# Fitting an antibody to a charged site with an aromatic patch

Acidic side chains, arginines and exposed phenylalanines lie close together at this site on a bacterial polymerase nucleotidyl transferase domain-containing protein. A binder faces the problem of covering greasy rings while satisfying the charged groups around them.

Target: MHPSIERVRPDIEALCARLGVERLELFGSATGPGFDPARSDVDVVVELGRRTSDRFGAYFDLKDGLEQLLGRPVDLVIDDAVVNPYVRRAMDRQRVALYAA

Starting antibody Fv: VH: DVQLQESGPSLVKPSQTLSLTCSVTGDSITRESWSWIRKFPGNRLEYMGFVSSSGLTSYNPSLKSRISITRDTSKNQYYLDLNSVTTEDTATYYCANNPLDYWGQGTLVTVSA VL: DIVLTQSPATLSVTPGNSVSLSCRASQSVREYLHWYQQKSHESPRLLIKYADERESGIPSRFSGSGSGTDFTLSINSVETEDFGMYFCQQSFSPHATFGGGTKLEIK

Predicted starting complex, target first:
């Protein structure tokens, strides 16, 4: 995991706890050595559980909070909402855990 | 106790902007996300959009750029503006929190010449 | 959009009998399916959340079941105050959608 992401991990964990996130993971280029912190979007997958009563509000607040903490665009997907098989394959290939409740 | 109350005109002419206010009591509107929903004649419910606790908005694509949801945290109110209305926008309009467990009483808006 | 199809459109029942109302989703919504009652001149009232969790203050004769695409609201021993419209609603996708409703009426 790139150091720029690891440095803000405690703040990411606090954000997830506040929003009731069950699991948050990186996928895509942010998991590997090719990640360019100046150019790459950060691909993130989230699992929202029953504790997240306001799933839609939580999704937008999480995306906004992650972008503020990381200082770059975040492509946030809800794990169980992905129907595109190409996106599903990319997400399943390699993940790095950021948070688990 | 959280309570929501819609207010605004009951009659709007075609091509005008429909503007409604939701007054929230019993909690601060900055603590939750807040929605607008409408019910057409014939009992079809349509979710219109919401404003998040941080002030971000999300709108039903079927309403495209016609809809705007704003809030005034000092008055503990949030608002619906629906532009360029037609008779097909005749409905009962509800405000609600975004999980849809607290609803206002609803206000009927008729769009008619 | 996720389409919720409710059946039947109208259900006539004698008070004291039990009924089941169906909601079918066009794709899996997992457990993010909720049931509402709406009586004439009232706003919707949340009955069941997350497919099977009864909201506080809702009588035990109401129950929900299902997951994925097939959901059922059951009312055991229907009472006269239960007549009205029933809607399902999904919160799986960013834009909530509602079923077309089932009207529960006296036989």
């Amino acid at each position: 995991m790139h150091p720029s992401i690891e440095r803000v991990r405690p703040d990411i964990e606090a954000l997830c706890a506040r929003l009731g996130v069950e699991r948050l993971e990186l996928f895509g280029s942010a998991t590997g050595p090719g990640f360019d912190p100046a150019r790459s979007d950060v691909d993130v997958v989230v699992e929202l559980g029953r504790r997240t009563s306001d799933r839609f509000g939580a999704y937008f607040d999480l995306k906004d909070g992650l972008e503020q903490l990381l200082g770059r665009p975040v492509d946030l997907v809800i794990d169980d909402a992905v129907v595109n098989p190409y996106v599903r394959r990319a997400m399943d290939r390699q993940r790095v855990a950021l948070y688990a409740a | 106790d959280v309570q929501l109350q819609e207010s605004g005109p009951s009659l709007v002419k075609p091509s005008q902007t429909l503007s409604l206010t939701c007054s929230v009591t019993g909690d601060s509107i900055t603590r939750e996300s807040w929605s607008w929903i409408r019910k057409f004649p014939g009992n079809r419910l349509e979710y219109m959009g919401f404003v998040s606790s941080s002030g971000l908005t999300s709108y039903n694509p079927s309403l495209k750029s016609r809809i705007s949801i704003t809030r005034d945290t000092s008055k503990n109110q949030y608002y619906l503006d629906l532009n360029s209305v037609t008779t097909e926008d005749t409905a009962t309009y509800y405000c609600a929190n975004n999980p849809l467990d607290y609803w206002g009483q609803g206000t009927l808006v008729t769009v008619s010449a | 959009d996720i389409v919720l199809t409710q059946s039947p459109a109208t259900l006539s029942v004698t008070p004291g009998n039990s009924v089941s109302l169906s909601c079918r989703a066009s794709q899996s919504v997992r457990e993010y399916l909720h049931w509402y009652q709406q009586k004439s001149h009232e706003s919707p009232r949340l009955l069941i959340k997350y497919a099977d969790e009864r909201e506080s203050g809702i009588p035990s004769r109401f129950s929900g079941s299902g997951s994925g695409t097939d959901f059922t609201l059951s009312i055991n021993s229907v009472e006269t105050e239960d007549f009205g419209m029933y809607f399902c609603q999904q919160s799986f996708s960013p834009h909530a959608t509602f079923g077309g409703g089932t009207k529960l009426e006296i036989k």

All structures and binding effects here are computed, not measured. Numbering runs sequentially along each chain.

Initially, heavy-chain CDR-H2 meets target F56, G57, F60, D61 and D64, while CDR-H1 and CDR-H3 converge on target D54. The light chain reaches target R55, F56, D80 and A81. Each step makes replacements in the template, the best design so far.

## 1. Light-chain D52N

Q: Is binding predicted to be tighter or looser after this replacement?

A: Neither, really, so the template stays. Neither side chain makes steady target contact from this CDR-L2 position, which may explain why removing the charge matters little.

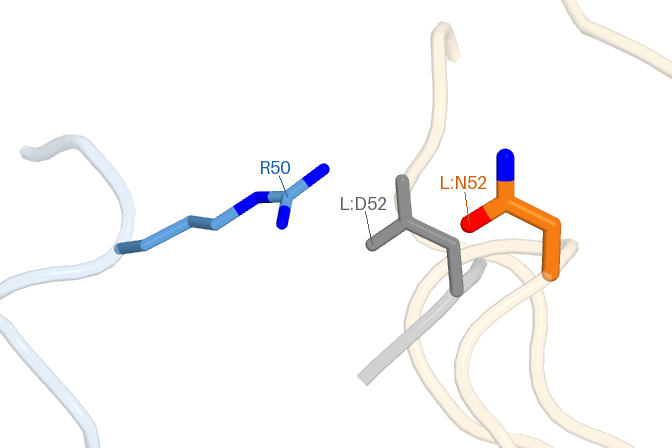
Light-chain D52N is shown with target R50, with the old side chain gray, the new one orange and the target blue. The close-ups each come from a single predicted structure, whose polar contacts are dashed; only those that persist from model to model count as bonds in the text.

## 2. Heavy-chain S52Y and S58F

Q: Would this variant be preferred over the template?

A: No, the template is predicted to bind far better. Its heavy-chain S52 hydrogen-bonds to target D61, and heavy-chain S58 lies against target F60. The variant cannot be placed reliably. Crowding beside D61 is plausible, but neither replacement is tested alone.

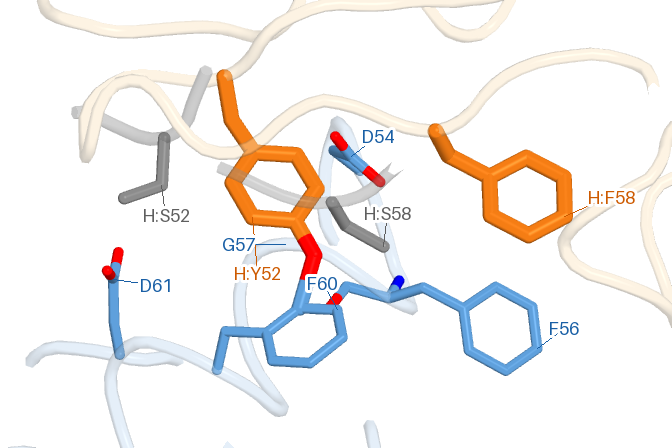
Heavy-chain S52Y and S58F are shown with target D54, F56, G57, F60 and D61.

## 3. Heavy-chain S54H

Q: What is the predicted binding consequence?

A: None. Serine hydrogen-bonds to target D61, whereas histidine rests against it and bonds to target D64 instead. The exchange appears roughly even and is not kept.

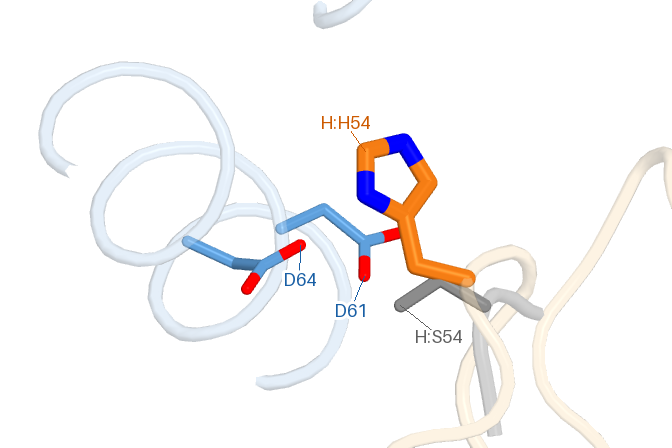
Heavy-chain S54H is shown with target D61 and D64.

## 4. Light-chain D52W and A96W

Q: What is the expected affinity change?

A: A large decrease. Neither original residue touches the target steadily, and the variant has no dependable binding geometry, so contacts do not explain the loss. The added bulk might disturb the antibody's own loops.

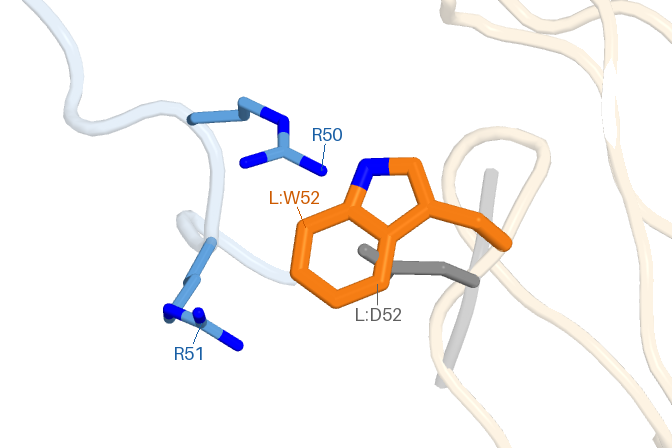
Light-chain D52W is shown with target R50 and R51.

## 5. Heavy-chain S33K with light-chain Y32E and E53R

Q: Does this variant lose or gain affinity relative to the template?

A: It is predicted to lose a great deal. In the template, heavy-chain S33 hydrogen-bonds to target D54, light-chain Y32 bonds to and lies against target R55, and light-chain E53 has no steady partner. Lysine near aspartate and glutamate near arginine look complementary, yet no convincing complex emerges. Charge matching may not make up for altered shape.

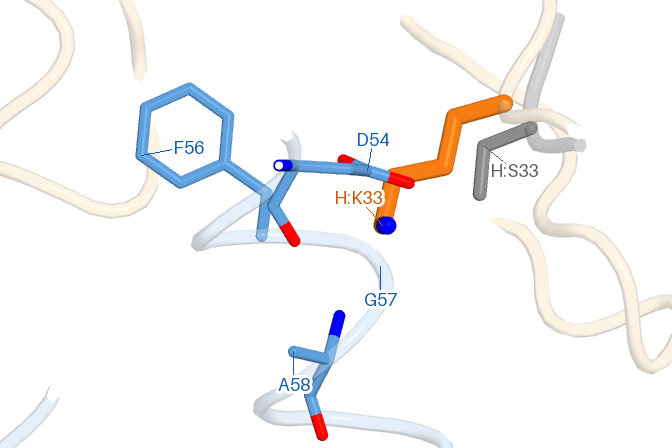
Heavy-chain S33K, laid onto the template's pose, is shown with target D54, F56, G57 and A58.

## 6. Heavy-chain F50L and S54Y with light-chain D52H

Q: Is this variant likely to gain or lose affinity?

A: The prediction is a heavy loss. In the template, heavy-chain F50 covers target F56, G57 and F60, heavy-chain S54 bonds to target D61, and light-chain D52 lacks steady contact. The variant's placement is uncertain, so lost aromatic packing is only one possible cause.

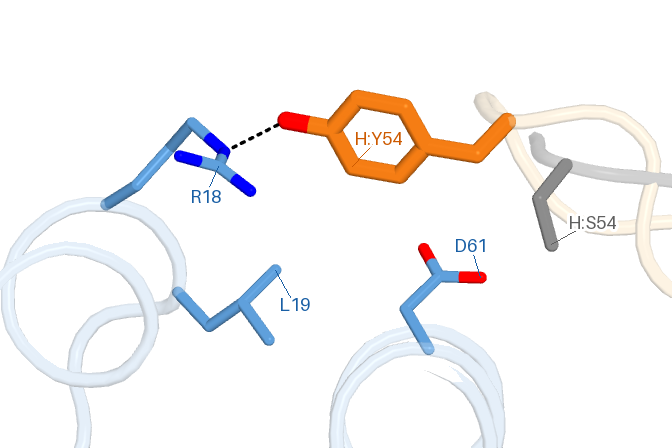
Heavy-chain S54Y is shown with target R18, L19 and D61.

## 7. Light-chain S91T

Q: Is modelled binding tighter or looser?

A: About the same, and serine stays. The hydrogen bond to target R55 comes from this residue's backbone and survives the replacement. Threonine, with its extra methyl group, also reaches target F56, to no evident benefit.

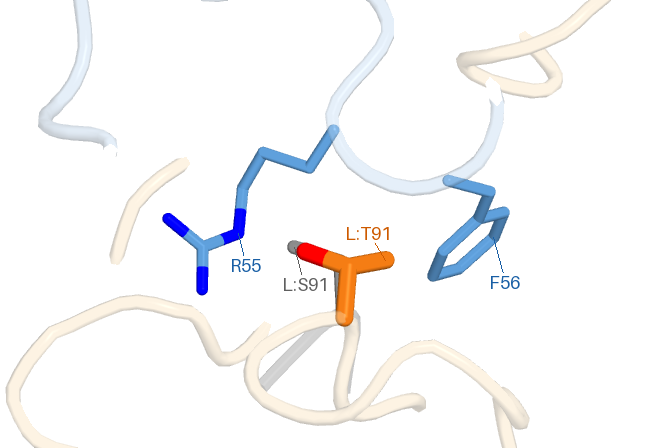
Light-chain S91T is shown with target R55 and F56.

## 8. Heavy-chain S53G and N98D with light-chain F92W

Q: Would this variant engage the target better than the template?

A: No, the template is predicted to bind better. Heavy-chain G53 lacks the hydroxyl that bonds to target D61, and heavy-chain D98 turns a hydrogen bond with target D54 into a meeting of negative charges. Light-chain W92 keeps the backbone bond to target R55 and contact with A81, but leans on R55 instead of D80.

Elsewhere, heavy-chain S33 gains a backbone bond to target D54, and light-chain Y32 loses its bond to target R55. Repulsion and lost bonds probably both contribute.

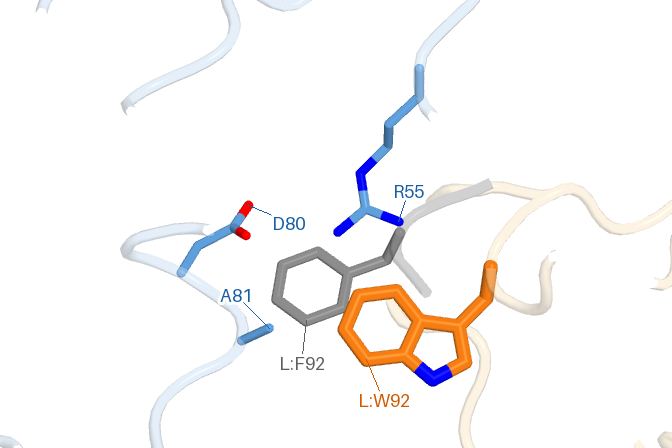
Light-chain F92W is shown with target R55, D80 and A81.

## 9. Heavy-chain L56V and P99V

Q: Which verdict describes the predicted effect on binding?

A: Improvement. Both replacements enter the template. Heavy-chain V56 keeps contact with target D64 but not F60, while heavy-chain V99 meets target S53 and D54 just as proline does. These contacts do not explain the gain, and neither valine can take sole credit.

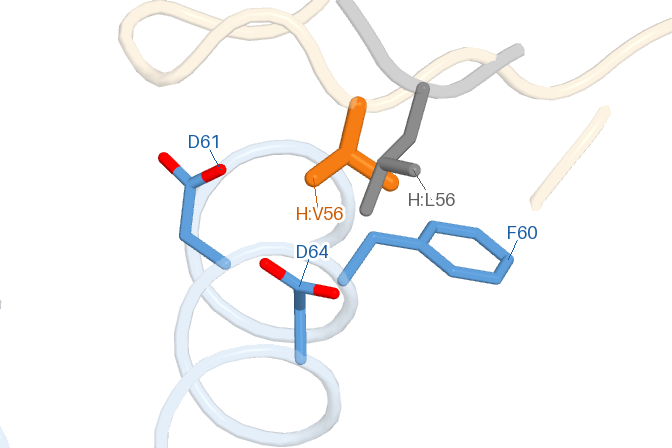
Heavy-chain L56V is shown with target F60, D61 and D64.

## 10. Heavy-chain V99W with light-chain S93A

Q: What change in affinity is expected?

A: A large decrease. Heavy-chain W99 still touches target S53 but loses D54, while light-chain position 93 only grazes target F56 either way. Light-chain Y50 and E53 gain a hydrogen bond and a salt bridge, respectively, to target R50, without rescuing the variant. Tryptophan may be too bulky to settle beside target D54.

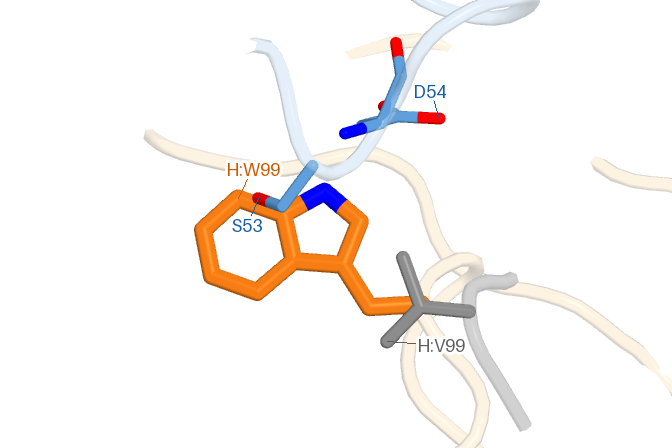
Heavy-chain V99W is shown with target S53 and D54.

## 11. Heavy-chain E32R and S52T with light-chain H95P

Q: Could you tell me whether this variant loses or gains affinity?

A: It gains predicted affinity and becomes the template. Heavy-chain T52 preserves the hydrogen bond to target D61 and adds packing against G57 and D61. Heavy-chain position 32 still has no steady contact, and light-chain P95 now brushes target F56.

Light-chain Y50 and E53 also engage target R50, light-chain F92 settles against target R55, and heavy-chain V99 leaves target S53. Threonine's pairing of hydroxyl and methyl is an attractive explanation, but its share is not isolated.

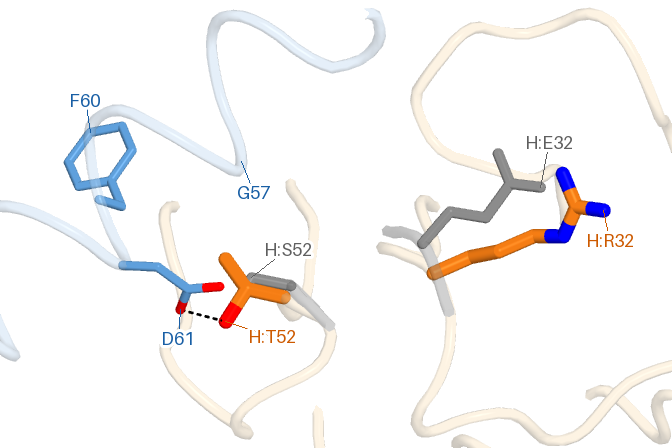
Heavy-chain S52T and E32R are shown with target G57, F60 and D61.

## 12. Heavy-chain S58Y

Q: Is a gain or a loss of affinity more likely?

A: Likely neither; predicted affinity holds, and serine stays. Both side chains lie against target F60. Tolerance of a ring here suggests that heavy-chain S52Y is the greater problem in step 2, although the ring and template differ.

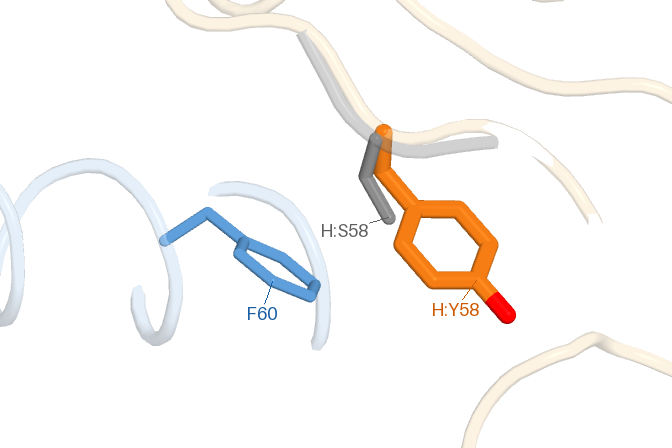
Heavy-chain S58Y is shown with target F60.

## 13. Heavy-chain T52S and N98R

Q: Tighter or looser binding after these replacements?

A: Far looser, by prediction, with no trustworthy complex to inspect. In the template, heavy-chain T52 bonds to target D61 and heavy-chain N98 to target D54. Earlier templates accommodate heavy-chain S52, so suspicion falls on the arginine. Together with step 8, this suggests that target D54 suits a compact, neutral partner here better than either charge.

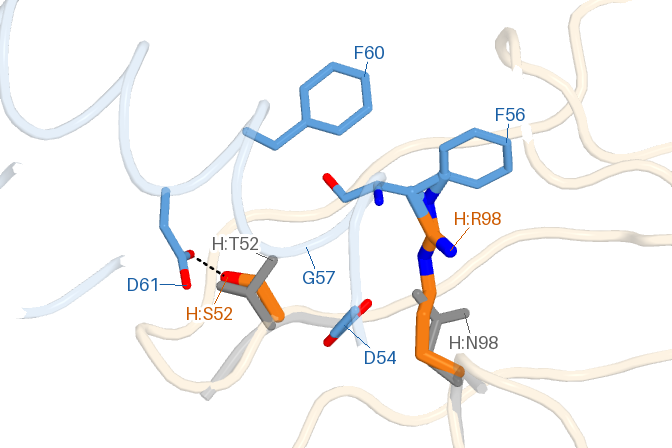
Heavy-chain N98R and T52S are shown with target D54, F56, G57, F60 and D61.

## 14. Light-chain Y32W, F92L and S93T

Q: Would this variant be preferred for engaging the target?

A: No; neither design is predicted to bind better, so the template stands. Light-chain W32 keeps contact with target R55, adds G49 and R50, and hydrogen-bonds to D80. Light-chain L92 stops packing against target R55 but retains its backbone bond and its contacts with D80 and A81. Light-chain T93 only skims target F56 and A81, while light-chain S91 gains a backbone bond to target R55. Extra contacts need not bring an advantage.

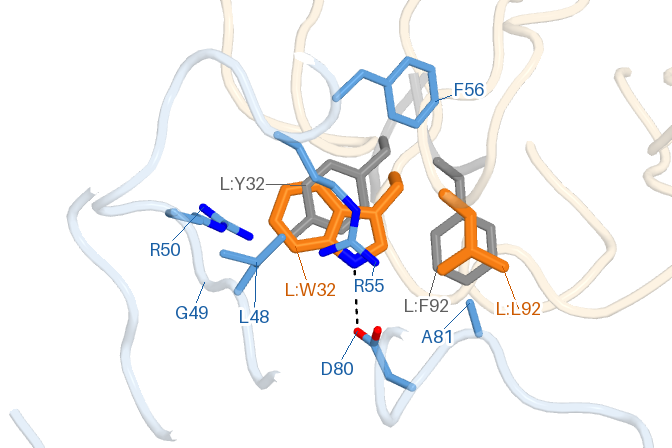
Light-chain F92L and Y32W are shown with target residues including G49, R50, R55, D80 and A81.

## 15. Heavy-chain F50D with light-chain E53D and F92Y

Q: What happens to predicted binding?

A: Decline, and a steep one. In the template, heavy-chain F50 covers the target's aromatic patch, light-chain E53 pairs with target R50, and light-chain F92 meets target R55, D80 and A81. The variant finds no reliable placement. Burying aspartate against phenylalanines should be costly, and step 6 also removes this heavy-chain ring, though neither step isolates it.

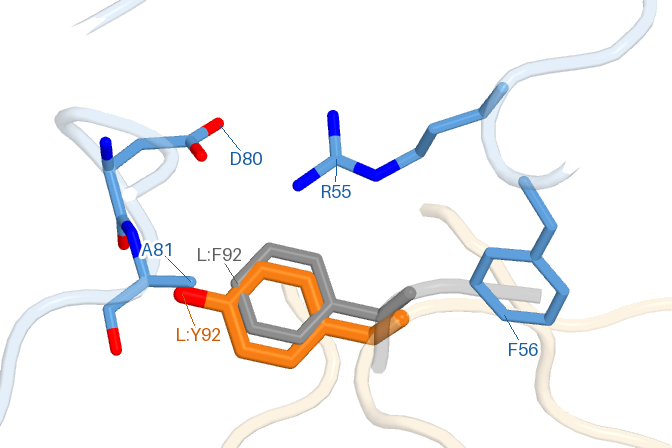
Light-chain F92Y, laid onto the template's pose, is shown with target R55, F56, D80 and A81.

## 16. Light-chain R30L

Q: What is the expected affinity change?

A: An increase, and the replacement is kept. Leucine gives up the salt bridge to target D80 but still rests against it. Light-chain E31 gains packing and a salt bridge with target R51, whose backbone now bonds to light-chain Y32. Meanwhile, light-chain Y50 and E53 release target R50, and heavy-chain F50 loses target G57. Removing a positive charge may let CDR-L1 approach the target's arginine-bearing loop more comfortably.

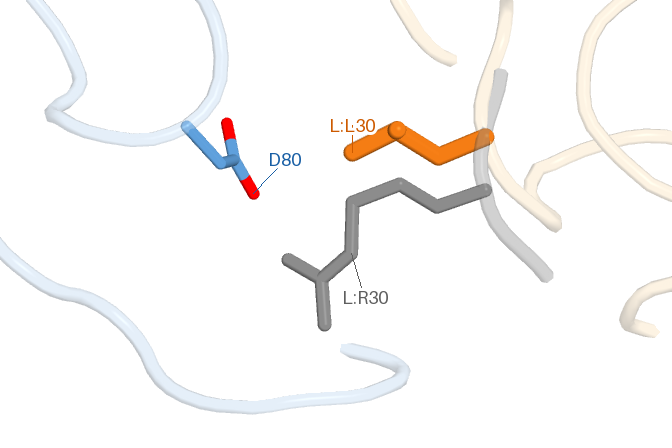
Light-chain R30L is shown with target D80.

## The best design and what this target wants

The step 16 design is the best overall and is predicted to bind far better than the start. It carries heavy-chain E32R, S52T, L56V and P99V with light-chain R30L and H95P.

Final design: VH: DVQLQESGPSLVKPSQTLSLTCSVTGDSITRRSWSWIRKFPGNRLEYMGFVTSSGVTSYNPSLKSRISITRDTSKNQYYLDLNSVTTEDTATYYCANNVLDYWGQGTLVTVSA VL: DIVLTQSPATLSVTPGNSVSLSCRASQSVLEYLHWYQQKSHESPRLLIKYADERESGIPSRFSGSGSGTDFTLSINSVETEDFGMYFCQQSFSPPATFGGGTKLEIK

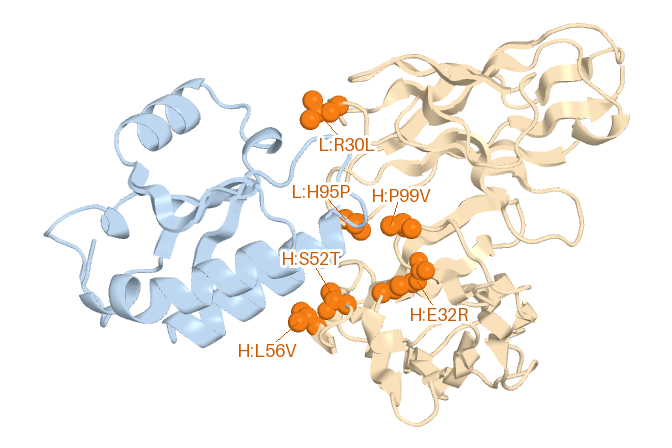
The whole final complex shows the target in pale blue, the binder in pale orange and side chains that differ from the start as orange spheres.

On the heavy chain, the predictions favor small, neutral hydrogen-bond donors facing the target's aspartates: S33 and N98 for target D54, and T52, S53 and S54 for target D61. They also favor keeping aromatic heavy-chain F50 over target F56 and F60, with compact valines at heavy-chain 56 and 99.

On the light chain, they favor leucine over arginine at 30, beside target D80, and a hydrophobic residue at 92, whose backbone holds target R55. Light-chain P94 helps cover the aromatic patch. In the final model, acidic light-chain E31, D52 and E53 surround target R51, while light-chain Y32 and Y50 bond to that loop's backbone.

The predictions disfavor variants with charges at heavy-chain 33, 50 or 98, large rings at heavy-chain 52 or 99, or paired tryptophans at light-chain 52 and 96. These warnings all come from combined replacements, so blame on any single position remains an inference.